Substitutions in an antibody Fv against a ClpX-type ZB domain-containing protein

How does an antibody hold a site made of loops, where charged side chains, hydrophobic patches and exposed backbone lie side by side? Burying nonpolar surface pays, but polar groups stripped of water need new partners. Our target is a ClpX-type ZB domain-containing protein from Planctomycetota. Every structure and binding effect here is computed, not measured.

Target sequence: MFRPGTDEVNVQYEDVLCNFCHQPWDPDDPSRPLIEGHHGSHLCGECLSLAYQAIVHEGQNLRVEGLPCSMCLEQRDDECWRSAEFPDVCLCRRCIKQGATALEKDKEYTWKRPVSANAPASAPAIDHDEESDDDSDSCSV

Starting Fv: VH: QVQLVQSGAEVKKPGASVKVSCKAFGYNFEDGIMHWVRQAPGQGLEWVGWIFPFNGNTNYAQKFQGRVTMTRDTSISTAYMELSRLRSDDTAVYYCARTIGELPPLFIWGQGTMVTVSS VL: DIQMTQSPSSVSASVGDRVTIACRASESIGDVLNWYQQRPGKAPQLLIYAASILQSGVPSRFSGSGSGTDFTLTINSLQPEDFATYYCQQYLRIPSTFGGGTKLEIK

The two are predicted to dock like this:
Amino acid sequence: MFRPGTDEVNVQYEDVLCNFCHQPWDPDDPSRPLIEGHHGSHLCGECLSLAYQAIVHEGQNLRVEGLPCSMCLEQRDDECWRSAEFPDVCLCRRCIKQGATALEKDKEYTWKRPVSANAPASAPAIDHDEESDDDSDSCSV
Amino acid sequence: QVQLVQSGAEVKKPGASVKVSCKAFGYNFEDGIMHWVRQAPGQGLEWVGWIFPFNGNTNYAQKFQGRVTMTRDTSISTAYMELSRLRSDDTAVYYCARTIGELPPLFIWGQGTMVTVSS
Amino acid sequence: DIQMTQSPSSVSASVGDRVTIACRASESIGDVLNWYQQRPGKAPQLLIYAASILQSGVPSRFSGSGSGTDFTLTINSLQPEDFATYYCQQYLRIPSTFGGGTKLEIK
Repeated sequence: MFRPGTDEVNVQYEDVLCNFCHQPWDPDDPSRPLIEGHHGSHLCGECLSLAYQAIVHEGQNLRVEGLPCSMCLEQRDDECWRSAEFPDVCLCRRCIKQGATALEKDKEYTWKRPVSANAPASAPAIDHDEESDDDSDSCSV
Repeated sequence: QVQLVQSGAEVKKPGASVKVSCKAFGYNFEDGIMHWVRQAPGQGLEWVGWIFPFNGNTNYAQKFQGRVTMTRDTSISTAYMELSRLRSDDTAVYYCARTIGELPPLFIWGQGTMVTVSS
Repeated sequence: DIQMTQSPSSVSASVGDRVTIACRASESIGDVLNWYQQRPGKAPQLLIYAASILQSGVPSRFSGSGSGTDFTLTINSLQPEDFATYYCQQYLRIPSTFGGGTKLEIK
């Protein structure tokens, strides 16, 4: 989202906000990138990490019925991470997974998907995202 | 600055239909759910349904299924609620309402539209 | 449908009093609950969303608490403008549902 009153012809980095925490974009911080979605919606790496942990690792599923995903604007029945402060803002499971895959592939960013807190210390392999990509979803730019 | 402006009061006979409009100003109309809520005189609030202006998807409370239609015209940032086969117990103020994703977030209501159904 | 039971249906109080209004959901709604104030002849106004978060511009004498099925709106040190009707609303499930309201009257 843009800060209220932003001149869209002259957008500054500080005017570009994450829809989920309202923190501004810092283009010089590769650990906290922003992903652009529909109609100038944005998701920061910190909120993506929180959403990934809550939905993918912990299986939280308290979904507000009919609430569209803020990134793709789809109204699905699947799991959705809800912003604690902004009751009309949610992030669907597909956008969480697609965003995580996109950020891990981008060499300009240092962001990493969260690992499960319950992973055993003796685990021989590092967790990989083994879930299939769904190409019917356009949540990532 | 940010507001919802509804159409004027209406008086209808039983069996008629009414169409209430809700025009949005000062924000992105398409990206948020528009709710419709009614209040009979001296009574509490009752949810009628919602429309998502981006795609036109709707959901209605069961008691209004088959009698209510919600639409929008995105070119003029306007939502509509039409209620058919009116009865005297449809007499109420009808409100549109939604959340606006600004800093800080706003939740706004239209001023209400009185619909009176009388013989 | 999730039923919202609001109590009391009315309360008489004086300026400066502390008032507590309760709302109970027929099933768990997490924190997905709003509180509204409605003055006579006016549209409702959001006071609290997500059970406990004050809407911008709402005085700090208002507070919300609760999670799951039991929720409370508290008004500390009542002011003359607080004499109104208060509604809770769950918005987790369709249809969204409101409590029956609590009318707060001057004693």

Numbering is sequential along each chain. Binder residues are labelled VH or VL, and unlabelled residues are the target's. Each round builds on the running best and is compared with it.

Q: VH Ile33 rests against Pro68, while VL Ile53 grazes Ala84 and Glu85. Is the variant with VH I33L and VL I53K worse at binding than the start?

A: No, it is predicted to be better, and both substitutions carry forward. VH Leu33 reaches Leu67 as well as Pro68, and VL Lys53 forms a salt bridge with Glu85, though VL Arg93 stops packing against Glu65. Either charge pairing or broader packing could explain the gain.

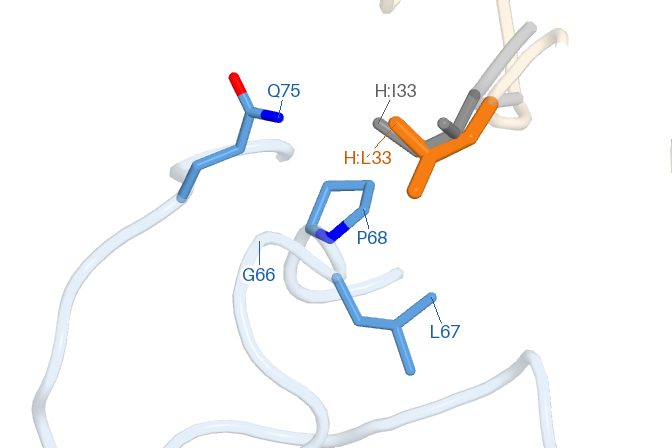
VH I33L near Gly66, Leu67, Pro68 and Gln75, with the old side chain gray, the new one orange and target residues blue. These views use one predicted model apiece and draw its polar contacts as dashes; the text goes by what most predictions agree on, which may be fewer bonds.

Q: VH Thr99, in CDR-H3, touches Asp88 and hydrogen-bonds to it. How would binding shift with VH T99P?

A: It is predicted to strengthen, so proline stays. It only brushes Asp88, but the pose shifts: VH His35 now hydrogen-bonds to that aspartate and VH Leu33 packs against it, while some contacts with Pro68, Leu73 and Gln75 go. Proline's constrained backbone may favor this arrangement.

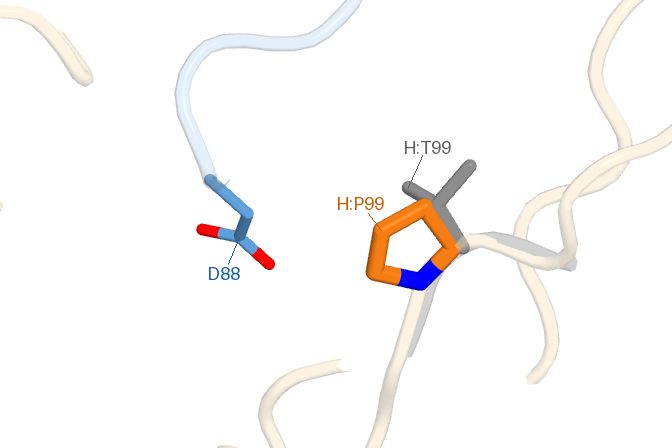
VH T99P beside Asp88, with the old binder laid onto the new pose.

Q: VH Glu102 contacts Pro4 and VL Leu92 contacts Leu62, while their backbones hydrogen-bond to His22 and Arg82 respectively. Does VH E102S with VL L92K weaken or strengthen the grip?

A: It greatly weakens the predicted grip, and we keep neither. Both hydrogen bonds and the Leu62 contact survive, but VH Ser102 misses Pro4 and VH Leu103 loses Gln23. Lost packing or the added charge may be responsible.

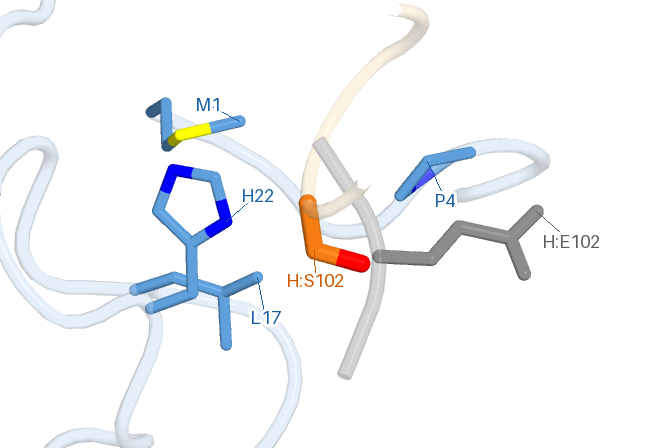
VH E102S with Met1, Pro4, Leu17 and His22.

Q: VH Leu33, in CDR-H1, now lies against Leu67 and Asp88. Is the reversal VH L33I a gain or a loss?

A: A large predicted loss, so leucine remains. The model finds no reliable pose, leaving no contacts to explain it. Isoleucine branches nearer the backbone, which may matter in this particular background.

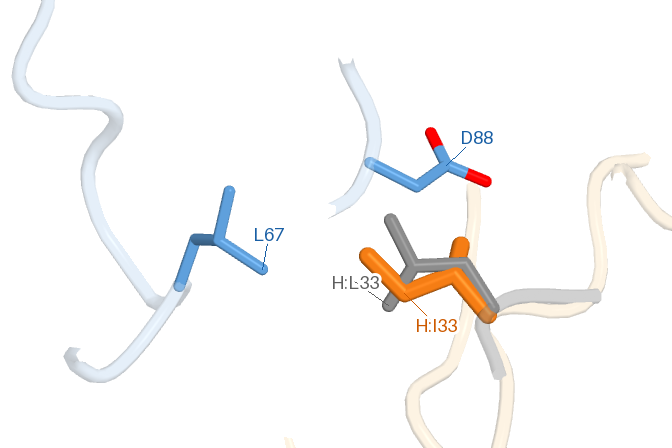
VH L33I near Leu67 and Asp88, with the variant laid onto the earlier pose.

Q: VH Asn59, in CDR-H2, hydrogen-bonds to the backbone of Glu65, and VL Arg93 skims Asn61 and Leu62. Is VH N59Y with VL R93L worse at binding than the running best?

A: Yes, far worse in prediction, and the variant cannot be placed with confidence. A bulky tyrosine may be unable to reproduce asparagine's hydrogen bond, but either substitution could be at fault.

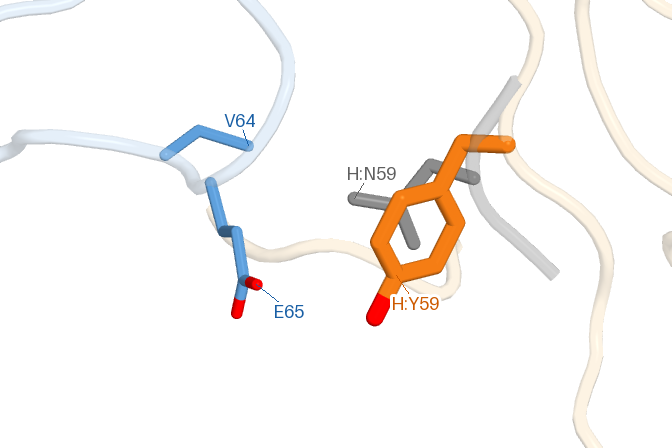
VH N59Y with Val64 and Glu65.

Q: VH Leu103, in CDR-H3, meets His22 and Gln23, and the framework residue VL Tyr49 leans on Glu85. How would binding shift with VH L103W and VL Y49W?

A: It is expected to weaken sharply. No dependable pose emerges, perhaps because one or both sites lack room for tryptophan.

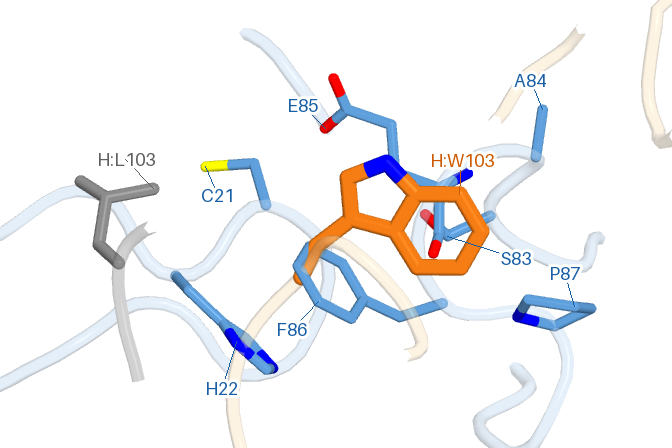
VH L103W laid onto the earlier pose, near Cys21, His22 and Ser83 through Pro87.

Q: VL Tyr49 still contacts Glu85. VL Tyr91, in CDR-L3, packs against Pro87 and Asp88, and hydrogen-bonds to Asp88 and, through its backbone, Arg82. Does VL Y49N/Y91Q weaken or strengthen the grip?

A: It severely weakens the computed grip, and the pose becomes uncertain. Amides can hydrogen-bond, but probably cannot replace the broad surface of an aromatic ring.

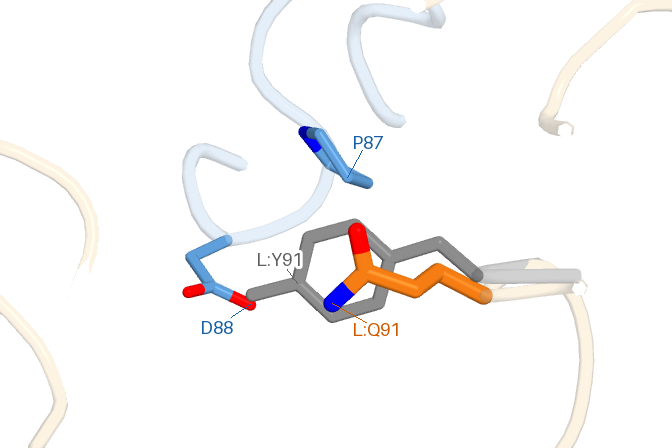
VL Y91Q with Pro87 and Asp88.

Q: VH Leu33 touches Leu67 and Asp88, and VL Val32, in CDR-L1, touches Ala84 and Pro87. Is VH L33I with VL V32F a gain or a loss?

A: A predicted gain, and this becomes the running best. VL Phe32 spreads across Leu62, Arg82, Ser83 and Ala84, and VL Tyr91 gains a hydrogen bond to the Ala84 backbone. The backbone of VH Ile33 bonds to Asp88 as VH His35 lets go. Since VH L33I alone fares badly in round 4, phenylalanine appears to make the difference, probably by covering surface that valine cannot reach.

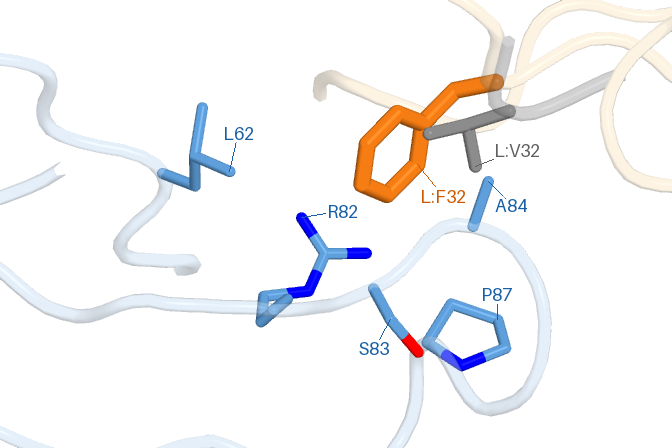
VL V32F among Leu62, Arg82, Ser83, Ala84 and Pro87.

Q: VL Tyr49 continues to rest on Glu85. Is the VL Y49D variant worse at binding than the running best?

A: Yes, it is modelled as much worse. The aspartate makes no lasting contact, the pose shifts, and VH loses packing against Leu67, His22 and Phe86. Losing the ring and placing a negative charge near Glu85 probably both cost something.

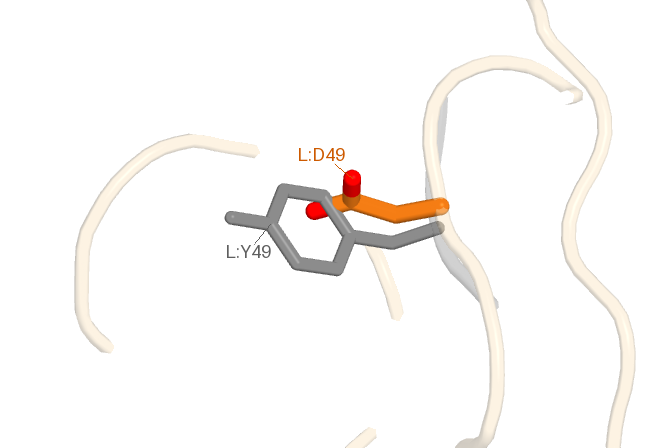
VL Y49D, with the old binder laid onto the new pose and no target residue near enough to draw.

Q: VL Lys53, in CDR-L2, holds its salt bridge with Glu85, and the backbone of VL Leu92 bonds to Arg82. How would binding shift with VL K53H/L92V?

A: It is predicted to stay about level, so the running best stands. VL Val92 keeps the backbone bond, while VL His53 scarcely reaches Glu85. The salt bridge seems dispensable, unless valine offsets its loss.

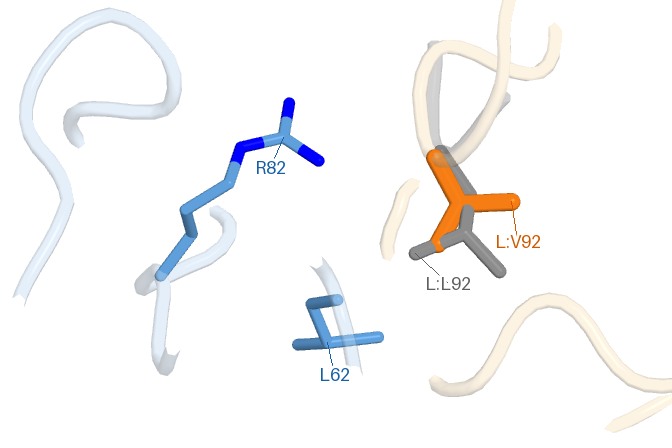
VL L92V with Leu62 and Arg82.

Q: VL Asp31 grazes Ala84. VL Tyr91 packs against Ala84 and Pro87 and hydrogen-bonds to Arg82 and Ala84. Does VL D31M/Y91Q weaken or strengthen the grip?

A: It weakens the modelled grip. VL Met31 remains peripheral, and VL Gln91 keeps Arg82 and Pro87 but loses Ala84. Other contacts rearrange, with VH Ile33 losing its bond to Asp88. The missing tyrosine is the likelier cause, though this round does not isolate it.

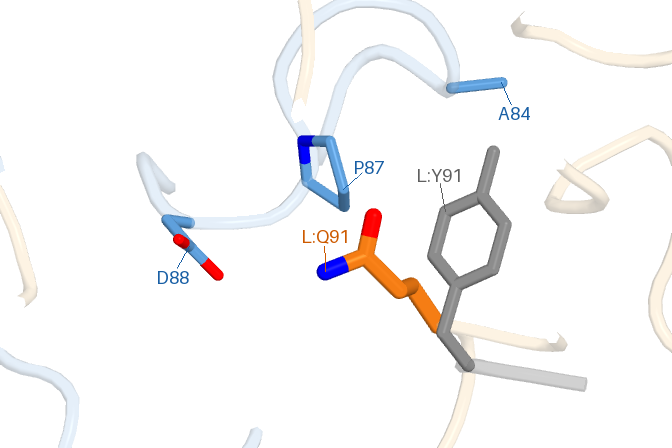
VL Y91Q with Ala84, Pro87 and Asp88.

Q: VH Gly101, in CDR-H3, is just within reach of Met1, Pro4 and His22. Is VH G101F a gain or a loss?

A: Seemingly neither: the prediction is a wash, and glycine stays. The ring settles against Met1 and His22, so the added contact does not explain the outcome. Giving up glycine's backbone freedom might cancel the benefit.

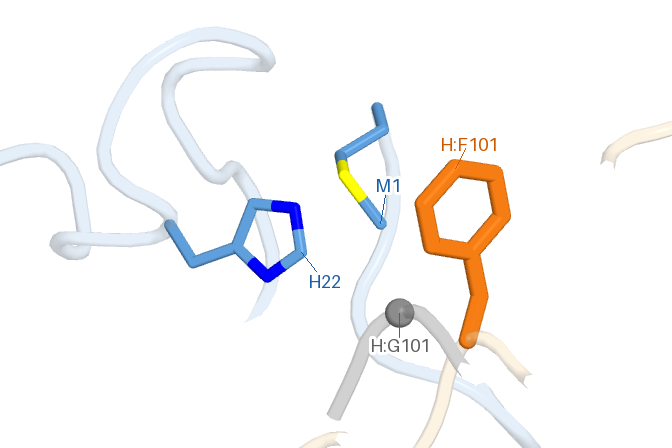
VH G101F beside Met1 and His22.

Q: VH Tyr27 lightly touches Pro4, as VH Pro99 does Asp88. Is VH Y27L/P99Y worse at binding than the running best?

A: No, they are predicted to be comparable, and neither substitution is kept. VH Leu27 has no stable contact, VH Tyr99 meets Pro87, and VH Ile33 picks up Leu67. Proline is apparently not the only workable residue at VH 99.

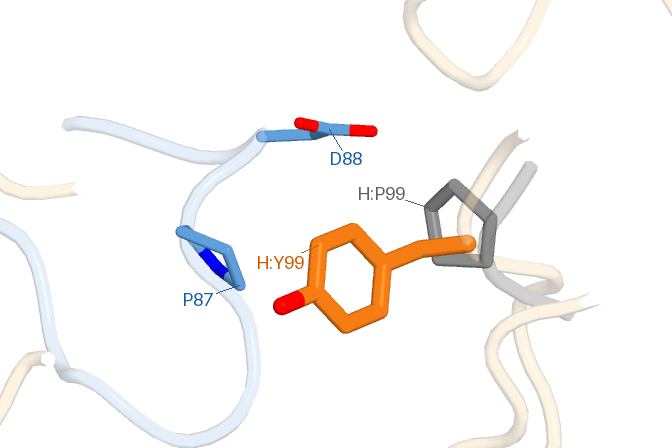
VH P99Y with Pro87 and Asp88.

Q: VH Pro105 sits against Phe86, and VL Ala50 against Ala84. How would binding shift with VH P105E and VL A50I?

A: It is predicted to fall steeply, with no trustworthy pose. A carboxylate may suit the phenyl ring poorly, or isoleucine may crowd a space that alanine fits.

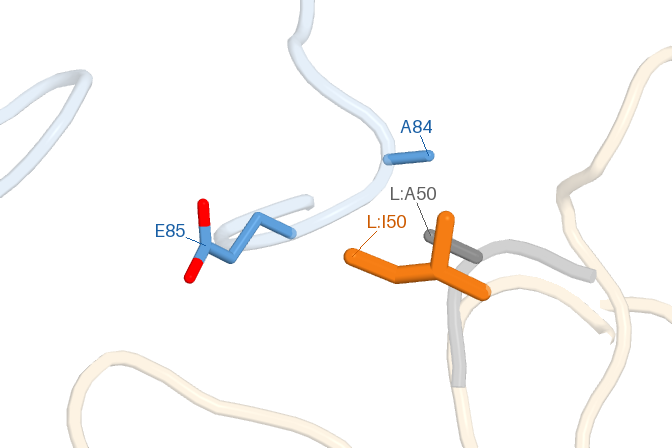
VL A50I near Ala84 and Glu85.

Q: VL Asp31 still skims Ala84, while VL Tyr91 engages Arg82, Ala84 and Pro87. Does VL D31F/Y91L weaken or strengthen the grip?

A: It weakens the predicted grip, and the Fv adopts a different pose. VL Phe31 meets Cys21, Gln23 and Glu46, while VL Leu91 pairs its backbone with those of Ala84 and Glu85. These new contacts apparently do not repay the loss of the earlier arrangement.

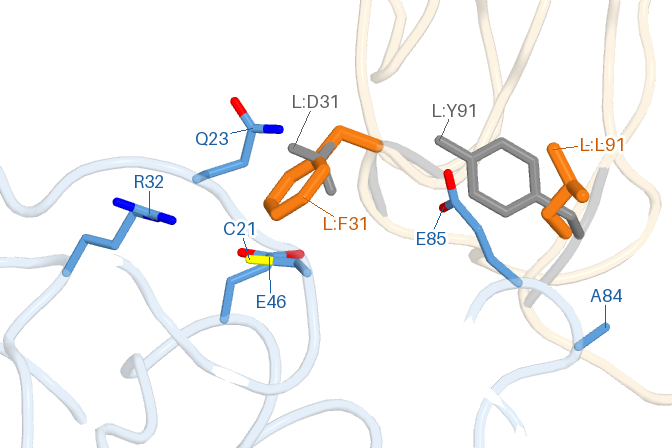
VL D31F/Y91L with Cys21, Gln23, Arg32, Glu46, Ala84 and Glu85, the old binder laid onto the new pose.

The overall best comes from round 8. It carries VH T99P and VL V32F/I53K, with VH 33 back at isoleucine. Its interface is confidently modelled, and it is predicted to bind far better than the start.

Final Fv: VH: QVQLVQSGAEVKKPGASVKVSCKAFGYNFEDGIMHWVRQAPGQGLEWVGWIFPFNGNTNYAQKFQGRVTMTRDTSISTAYMELSRLRSDDTAVYYCARPIGELPPLFIWGQGTMVTVSS VL: DIQMTQSPSSVSASVGDRVTIACRASESIGDFLNWYQQRPGKAPQLLIYAASKLQSGVPSRFSGSGSGTDFTLTINSLQPEDFATYYCQQYLRIPSTFGGGTKLEIK

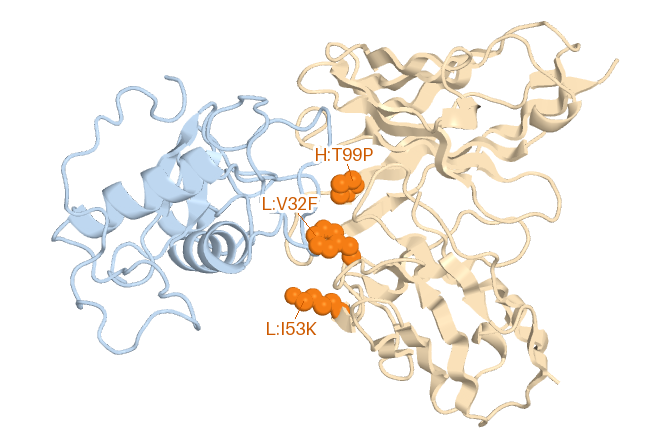
The whole final complex, with the target pale blue, the binder pale orange and side chains that differ from the start as orange spheres.

What, then, does this target want? The predictions favor close coverage of its loop from Arg82 to Asp88, with aromatic rings at VL Phe32, VL Tyr49 and VL Tyr91, and backbone hydrogen bonds from VH 33, VL 91 and VL 92. They prefer proline to threonine at VH 99, and isoleucine at VH 33 works beside that proline once VL Phe32 is present.

Paired substitutions suggest, less directly, keeping a small VL Ala50, nonpolar VH Leu103 and VH Pro105, and a hydrogen-bonding VH Asn59. VL Lys53 complements Glu85 but appears replaceable, and VH 101 tolerates a ring without benefit. The predictions argue against aspartate at VL 49, and every variant that removes either tyrosine, at VL 49 or VL 91, fares worse. Be wary of adding bulk or charge where nonpolar side chains already fit, and do not assume that a new contact improves predicted binding.